Scientist: The target is a TIGR02444 family protein: MSQHARLPLTLDQLWQFSLQYYSAREIKEACLHLQNHFHGNVNLLLMLKWLDEAKLTFAPQDWSKITQSLGNIESLLRDYRELRRKLKVHVSDSLYKETLHFELQLEKQQQTALVNCINSLTLTDCEHPHLVEQYCLQLGAERLVRIFIQPVSSQSHNL

The starting binder is a nanobody: QVQLQESGGGLVQAGGSLRLSCAASGYTYRPFEMGWYRQAPGKEREFVAAININGYTSYADSVKGRFTISRDNAKNTVYLQMNSLKPEDTAVYYCAADLIFHSDEVYWGQGTQVTVSS

The two are predicted to dock like this:
Amino acid sequence: MSQHARLPLTLDQLWQFSLQYYSAREIKEACLHLQNHFHGNVNLLLMLKWLDEAKLTFAPQDWSKITQSLGNIESLLRDYRELRRKLKVHVSDSLYKETLHFELQLEKQQQTALVNCINSLTLTDCEHPHLVEQYCLQLGAERLVRIFIQPVSSQSHNL
Amino acid sequence: QVQLQESGGGLVQAGGSLRLSCAASGYTYRPFEMGWYRQAPGKEREFVAAININGYTSYADSVKGRFTISRDNAKNTVYLQMNSLKPEDTAVYYCAADLIFHSDEVYWGQGTQVTVSS
């Protein structure tokens, strides 16, 4: 069986998939629940869902590479969010909105780190990947698995 | 300091139409997502429709095919065209804006009343 060399995942591909998948109300709510109650990384979940939909997987030992590649940026974003929430009652509305814009720049850097990390891995074809399920289980978020494992084409949302 | 200003609510007979508008002002950056929620007396606030920065839309099942959300990026305004209105659509409609991706911070308008008489 011949395999073609895979083209790299691009930031734009991840961003466009993220915007489409996250636009579904149930998905947005589940992602926020994962982030706020299970300390999940929404950008990582979106990347994993993209891989599941593309029928791609990576070796189990590569999970640590993903978490290591995000560790510093994830900690910085978490700490920044806490500072932003504390600042809300102490700064003007205009300045508070600037803190939100800076947070967006950190989010973009996180997506870039994910793309670079995934492109450094060996991805293999898999008819039924379960990367999103594995991630949810690692976080203790078993009750969210049902929402995220549904194929994108079966989701209830419009354009 | 008004940041989201709704308009277009009112009284209409069943089968009629209304168009809601929500203008975002005092915000330098384009919101990541804007949309509409509604709350009928004695009920929880529920999602109606949203449109994100790239134009992807989402609708509650109860309004699909009857309501259309759209936006004018030059004016930072979103519109909700509501057709084939039913008495069950009677509620206060709230504009909402998410300023950044997957934030827990949502800005709300003051709401506009929509009343659909049978």

How does it sit?

Colleague: It lies across the target's helices. Numbering each chain sequentially, binder CDR1 reaches target Trp15, Lys97 and His101, while CDR2 covers Leu19 and Gln20. CDR3 meets target Tyr22, Val42 and Leu100, and acidic binder residues pair with target arginines and lysines. All structures and binding effects here are computed, and experiments would be needed to confirm them.

Scientist: Would p.Asn54Gly, p.Thr57Ala and p.His102Thr together strengthen the binder's grip?

Colleague: Yes, predicted binding strengthens greatly, and this variant becomes the parent. In CDR3, Thr102 gives up histidine's packing against target Tyr22 and one hydrogen bond to Gln35, but keeps bonding to Gln35 and Glu107 and adds Arg81. In CDR2, Gly54 loses a hydrogen bond to target Gln16, and Ala57 stays peripheral. No single swap can take the credit.

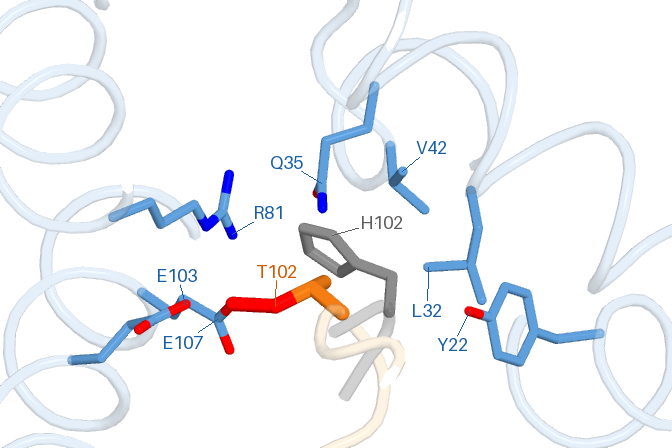
The p.His102Thr swap, with the old side chain gray, the new one orange, and target residues including Gln35, Arg81 and Glu107 blue. In every panel, a dashed line is a polar contact in that particular model; the text goes by what most predictions agree on, which may be fewer bonds.

Scientist: Could p.Tyr56Leu, p.Ala57Pro and p.Leu99Glu cost the binder some grip?

Colleague: Yes, the modelled grip loosens sharply. Leu56 still covers target Leu19 and Gln20, Pro57 loses only glancing contacts, and Glu99 in CDR3 even gains a salt bridge to target Lys97. These contacts don't explain the drop, though proline might strain CDR2.

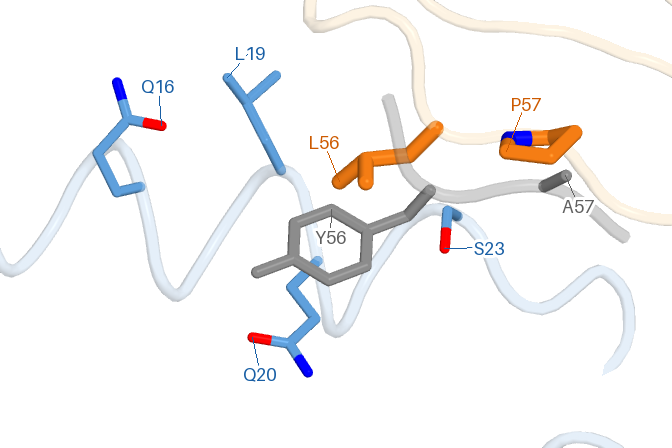
The p.Tyr56Leu and p.Ala57Pro swaps near target Leu19, Gln20 and Ser23.

Scientist: What would you expect from p.Asn52Gly?

Colleague: Expect much weaker binding. Asn52 in CDR2 hydrogen-bonds to the backbone of target Leu19. With glycine, no reliable binding arrangement emerges, suggesting that the asparagine helps anchor the loop.

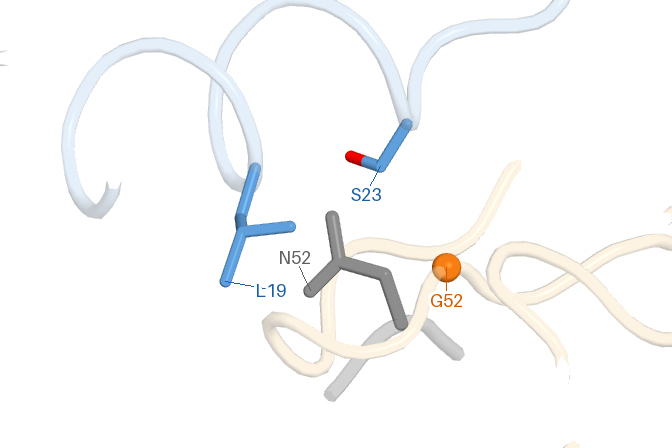
The p.Asn52Gly swap near target Leu19 and Ser23.

Scientist: For p.Tyr27Phe, p.Asn52Asp and p.Tyr107Asn, which way does binding move?

Colleague: Steeply downward, in the prediction, and the binder's placement becomes uncertain. In the parent, both tyrosines only graze the target around Lys97. Aspartate at 52 cannot donate a hydrogen bond to target Leu19 as asparagine can, a plausible cause that isn't isolated here.

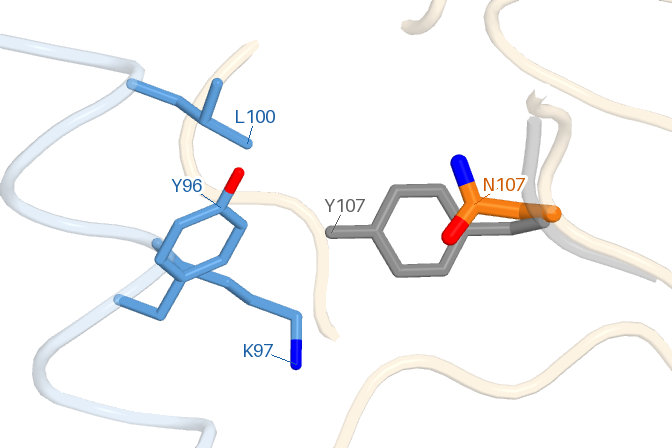
The p.Tyr107Asn swap, overlaid on the parent's pose, near target Tyr96, Lys97 and Leu100.

Scientist: Should p.Glu33Tyr be considered a gain-of-binding variant?

Colleague: No, it is predicted to lose heavily. Glu33 in CDR1 forms salt bridges with target Arg25 and Lys28, whereas the variant has no dependable docking position. A bulky, neutral ring probably cannot replace that charge pairing.

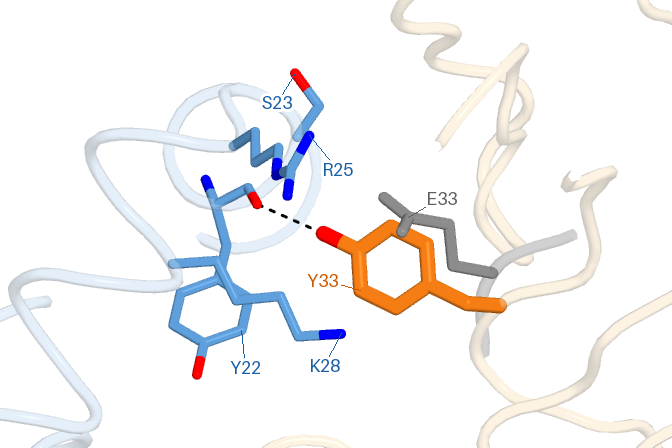
The p.Glu33Tyr swap near target Arg25 and Lys28.

Scientist: Would p.Tyr29Glu tighten the hold?

Colleague: No, computed binding stays roughly where it was, so the parent stands. Tyr29 in CDR1 packs against and hydrogen-bonds to target His101, while glutamate only brushes His101 and Leu104. The ring seems dispensable.

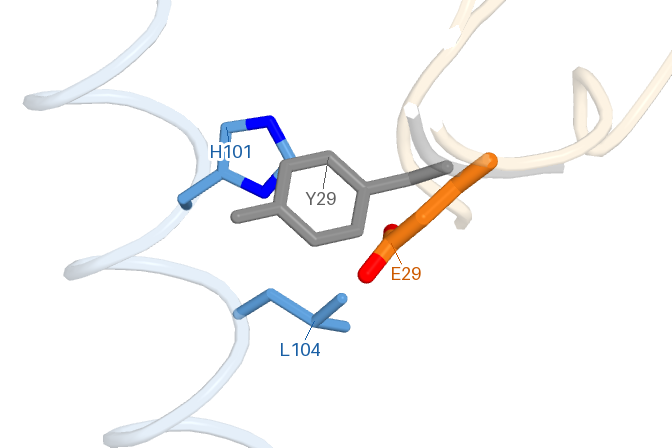
The p.Tyr29Glu swap near target His101 and Leu104.

Scientist: Could p.Tyr27Val, p.Asp98Asn and p.Thr102Phe loosen the grip?

Colleague: Yes, the predicted loss is large. Val27 loses a faint contact with target Lys97, and Asn98 reduces a salt bridge with target Lys28 to a hydrogen bond. Phe102 packs more widely, reaching target Tyr22, Asn43 and Leu46, but forfeits the bonds to Gln35, Arg81 and Glu107. The extra packing may not repay those polar losses.

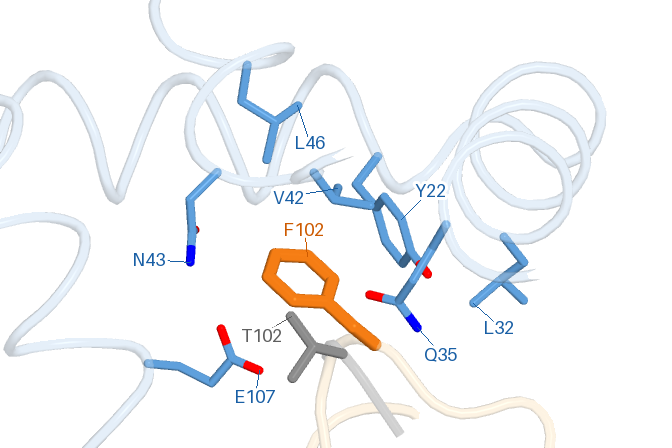
The p.Thr102Phe swap near target Tyr22, Val42, Asn43 and Leu46.

Scientist: What should happen with p.Asn52Phe, p.Asp98Lys and p.Ser103Leu?

Colleague: Expect far weaker binding. No trustworthy arrangement emerges, so the reasons are inferred from the parent. Phe52 removes the side chain that bonds to target Leu19, and Lys98 would put a positive charge beside target Lys28. The replaced Ser103 has only marginal contacts.

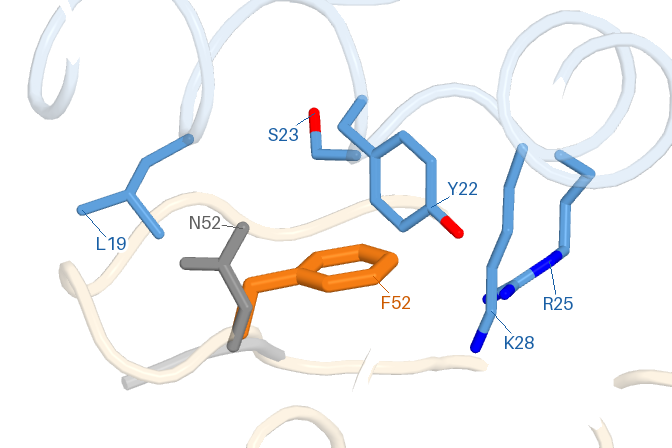
The p.Asn52Phe swap, overlaid on the parent's pose, near target Leu19, Tyr22 and Ser23.

Scientist: In which direction do p.Asp98Gly, p.Phe101Leu and p.Val106Leu, all in CDR3, take binding?

Colleague: Neither way appreciably, by the prediction, and the parent stays. Gly98 loses the bridge to target Lys28. Leu101 keeps target Tyr22 but leaves Trp15 and Leu46, while position 106 remains off the interface. Binder Tyr37 gains a hydrogen bond to target Arg25, which might compensate. In this combination, Asp98 appears replaceable.

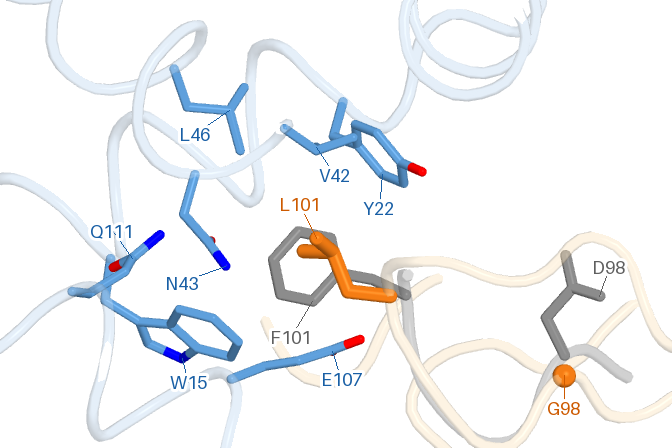
The p.Phe101Leu and p.Asp98Gly swaps, with target Trp15, Tyr22 and Leu46.

Scientist: Does p.Thr102Ser count as a gain of binding?

Colleague: No, it is computed to be neutral and isn't kept. Serine preserves the hydrogen bonds to target Gln35, Arg81 and Glu107 but loses packing against Val42 and Glu107. Threonine's hydroxyl therefore seems to matter more than its methyl group.

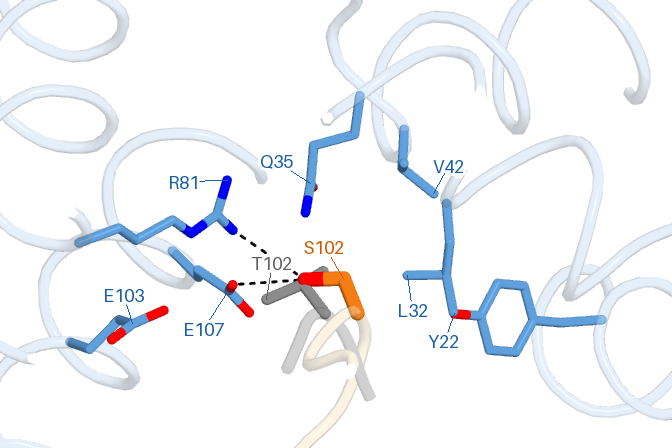
The p.Thr102Ser swap near target Gln35, Val42, Arg81 and Glu107.

Scientist: Would p.Tyr59Phe, p.Leu99Ala and p.Ile100Thr strengthen the grip?

Colleague: Yes, modelled binding improves, making this the parent. Ala99 rests against target Leu100, which the larger leucine only skimmed. Thr100 keeps target Glu103 and trades Leu104 for Leu100, while Phe59 hardly reaches the target. Binder Phe101 gains a backbone hydrogen bond to target Glu107. Smaller side chains may let CDR3 settle better, though the swaps aren't separated.

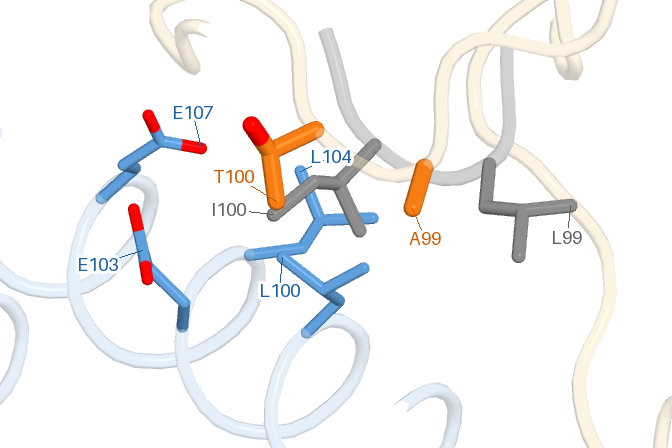
The p.Ile100Thr and p.Leu99Ala swaps near target Leu100, Glu103 and Leu104.

Scientist: Could p.Phe101Leu alone cost this parent some grip?

Colleague: No, the predicted grip tightens, and this becomes the parent. Leucine leaves target Trp15 and Leu46 but retains packing and backbone hydrogen bonds with Tyr22 and Glu107. Next door, binder Thr102 gains a hydrogen bond to target Gln35 and packing against Glu107, so less bulk may help the neighbor fit. The earlier variant containing this swap is neutral, suggesting that context matters.

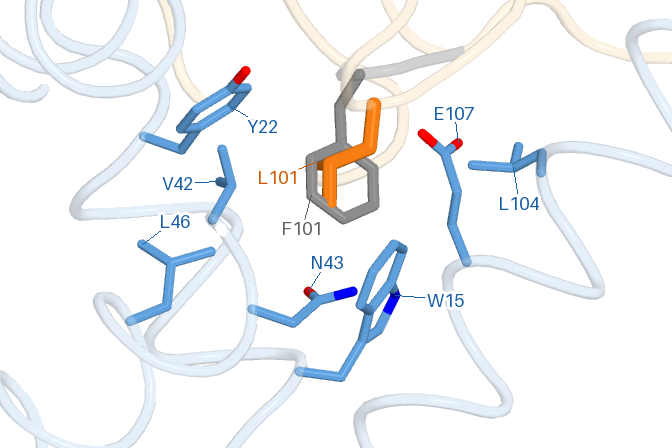
The p.Phe101Leu swap near target Trp15, Tyr22, Leu46 and Glu107.

Scientist: What would you expect from p.Tyr27Asp, p.Thr100Ile and p.Thr102Leu?

Colleague: Much weaker binding is expected. Asp27 loses the ring's contact with target Lys97, while Ile100 keeps threonine's partners. Leu102 packs against target Arg81 and Glu107 but makes none of threonine's hydrogen bonds. A nonpolar side chain probably suits those charges poorly, although Asp27 may share the blame.

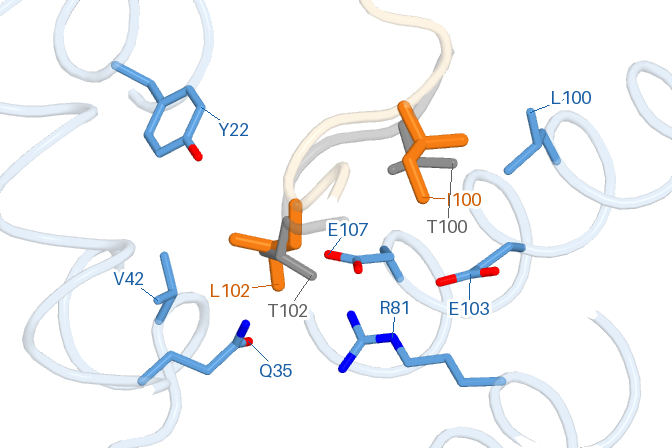
The p.Thr102Leu and p.Thr100Ile swaps near target Arg81, Leu100, Glu103 and Glu107.

Scientist: For p.Tyr29Arg, what is the direction of any change?

Colleague: No clear change is predicted, so tyrosine stays. Arginine still lies against target His101 and turns packing with Glu98 into a salt bridge. The cost of removing water from those charges may cancel the benefit.

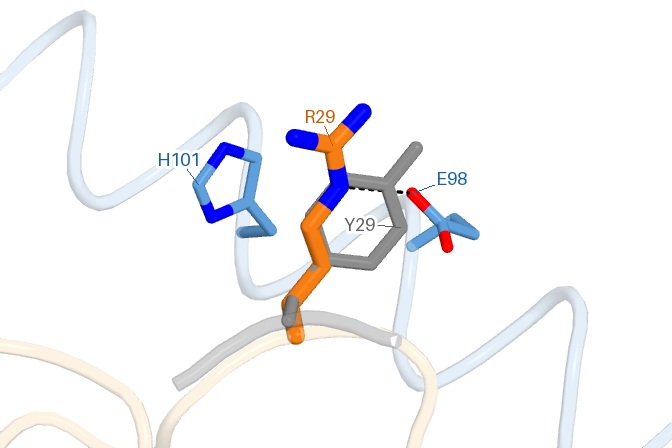
The p.Tyr29Arg swap near target Glu98 and His101.

Scientist: Is the combination of p.Tyr56His, p.Phe59Trp and p.Thr102Ile a gain-of-binding variant?

Colleague: No, it loses predicted binding. His56 keeps target Leu19 and Gln20, and Trp59 reaches target Leu159. Ile102 is branched like threonine but lacks the hydroxyl, and of its hydrogen bonds only the backbone one to target Glu107 survives. That loss may outweigh new salt bridges from binder Asp104 to target Arg84 and Arg85.

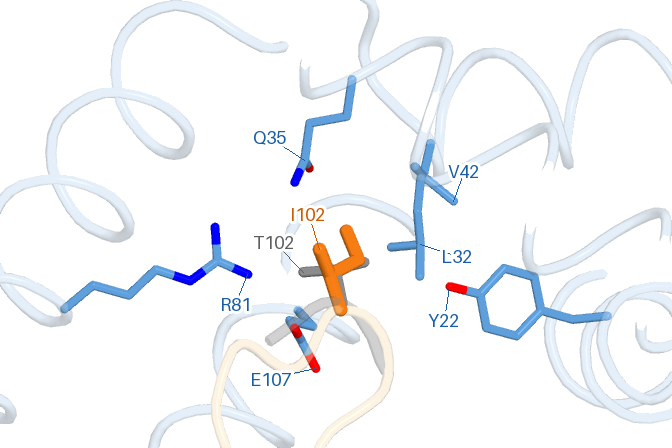
The p.Thr102Ile swap near target Gln35, Val42, Arg81 and Glu107.

Scientist: Would p.Tyr27Phe, p.Ala57Ile and p.Thr102Ser strengthen the hold?

Colleague: No, computed binding is about level, and the parent remains. Phe27 lies against target Lys97 as tyrosine does, and Ile57 makes no lasting contact. Ser102 still bonds to target Gln35, Arg81 and Glu107, again consistent with a preference for a small hydroxyl side chain.

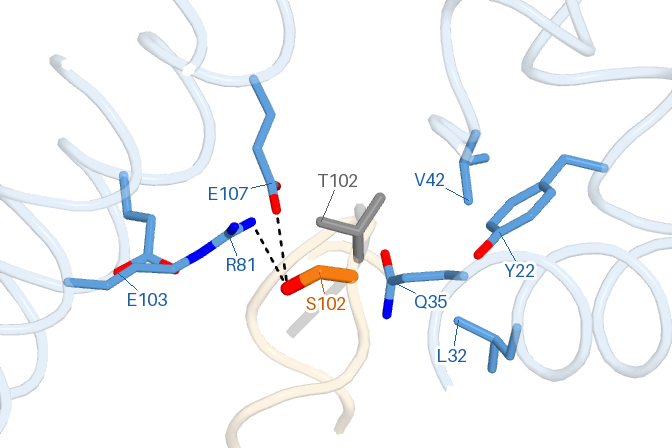
The p.Thr102Ser swap among target Gln35, Arg81 and Glu107.

Scientist: Could p.Gly26Ala, p.Tyr56Gly and p.Thr102Ser cost some grip?

Colleague: Yes, the predicted grip loosens greatly, and the binder cannot be placed with confidence. Serine at 102 is tolerated elsewhere, so suspicion falls on the other swaps. Gly56 removes the ring covering target Leu19 and Gln20, while Ala26 could restrict the CDR1 backbone near target Ser94.

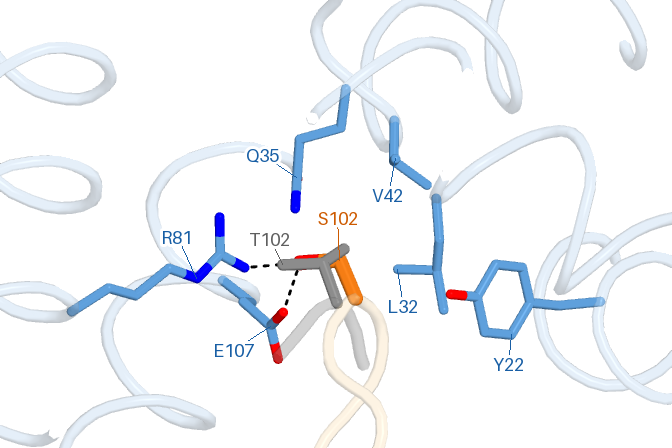
The p.Thr102Ser swap with target Tyr22, Gln35, Arg81 and Glu107.

Scientist: Which design comes out best overall?

Colleague: The one carrying p.Asn54Gly, p.Thr57Ala, p.Tyr59Phe, p.Leu99Ala, p.Ile100Thr, p.Phe101Leu and p.His102Thr. It has a confidently modelled interface and is predicted to bind far better than the start. Its sequence is: QVQLQESGGGLVQAGGSLRLSCAASGYTYRPFEMGWYRQAPGKEREFVAAINIGGYASFADSVKGRFTISRDNAKNTVYLQMNSLKPEDTAVYYCAADATLTSDEVYWGQGTQVTVSS

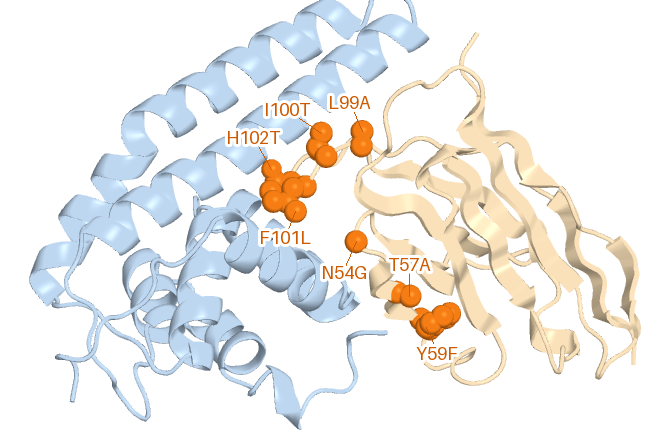
The final complex, with the target pale blue, the binder pale orange, and side chains that differ from the start as orange spheres.

Scientist: So what does this target want from a binder?

Colleague: The predictions favor glutamate at binder position 33, facing target Arg25 and Lys28, and asparagine at 52, bonding to the backbone of target Leu19. They favor threonine or serine at 102, among target Gln35, Arg81 and Glu107, preceded by a compact run of Ala99, Thr100 and Leu101. The best design also retains Phe32 and Tyr56 around target Leu19, and Glu105 against target Arg84 and Lys88, though none is examined alone. Binder position 29 accepts either charge, and 27 accepts tyrosine or phenylalanine.

The predictions argue against replacing Glu33 or Asn52. With less certainty, because the swaps come in groups, they also discourage nonpolar side chains at 102 and giving up Tyr56. Extra bulk or another salt bridge is no assurance of better predicted binding.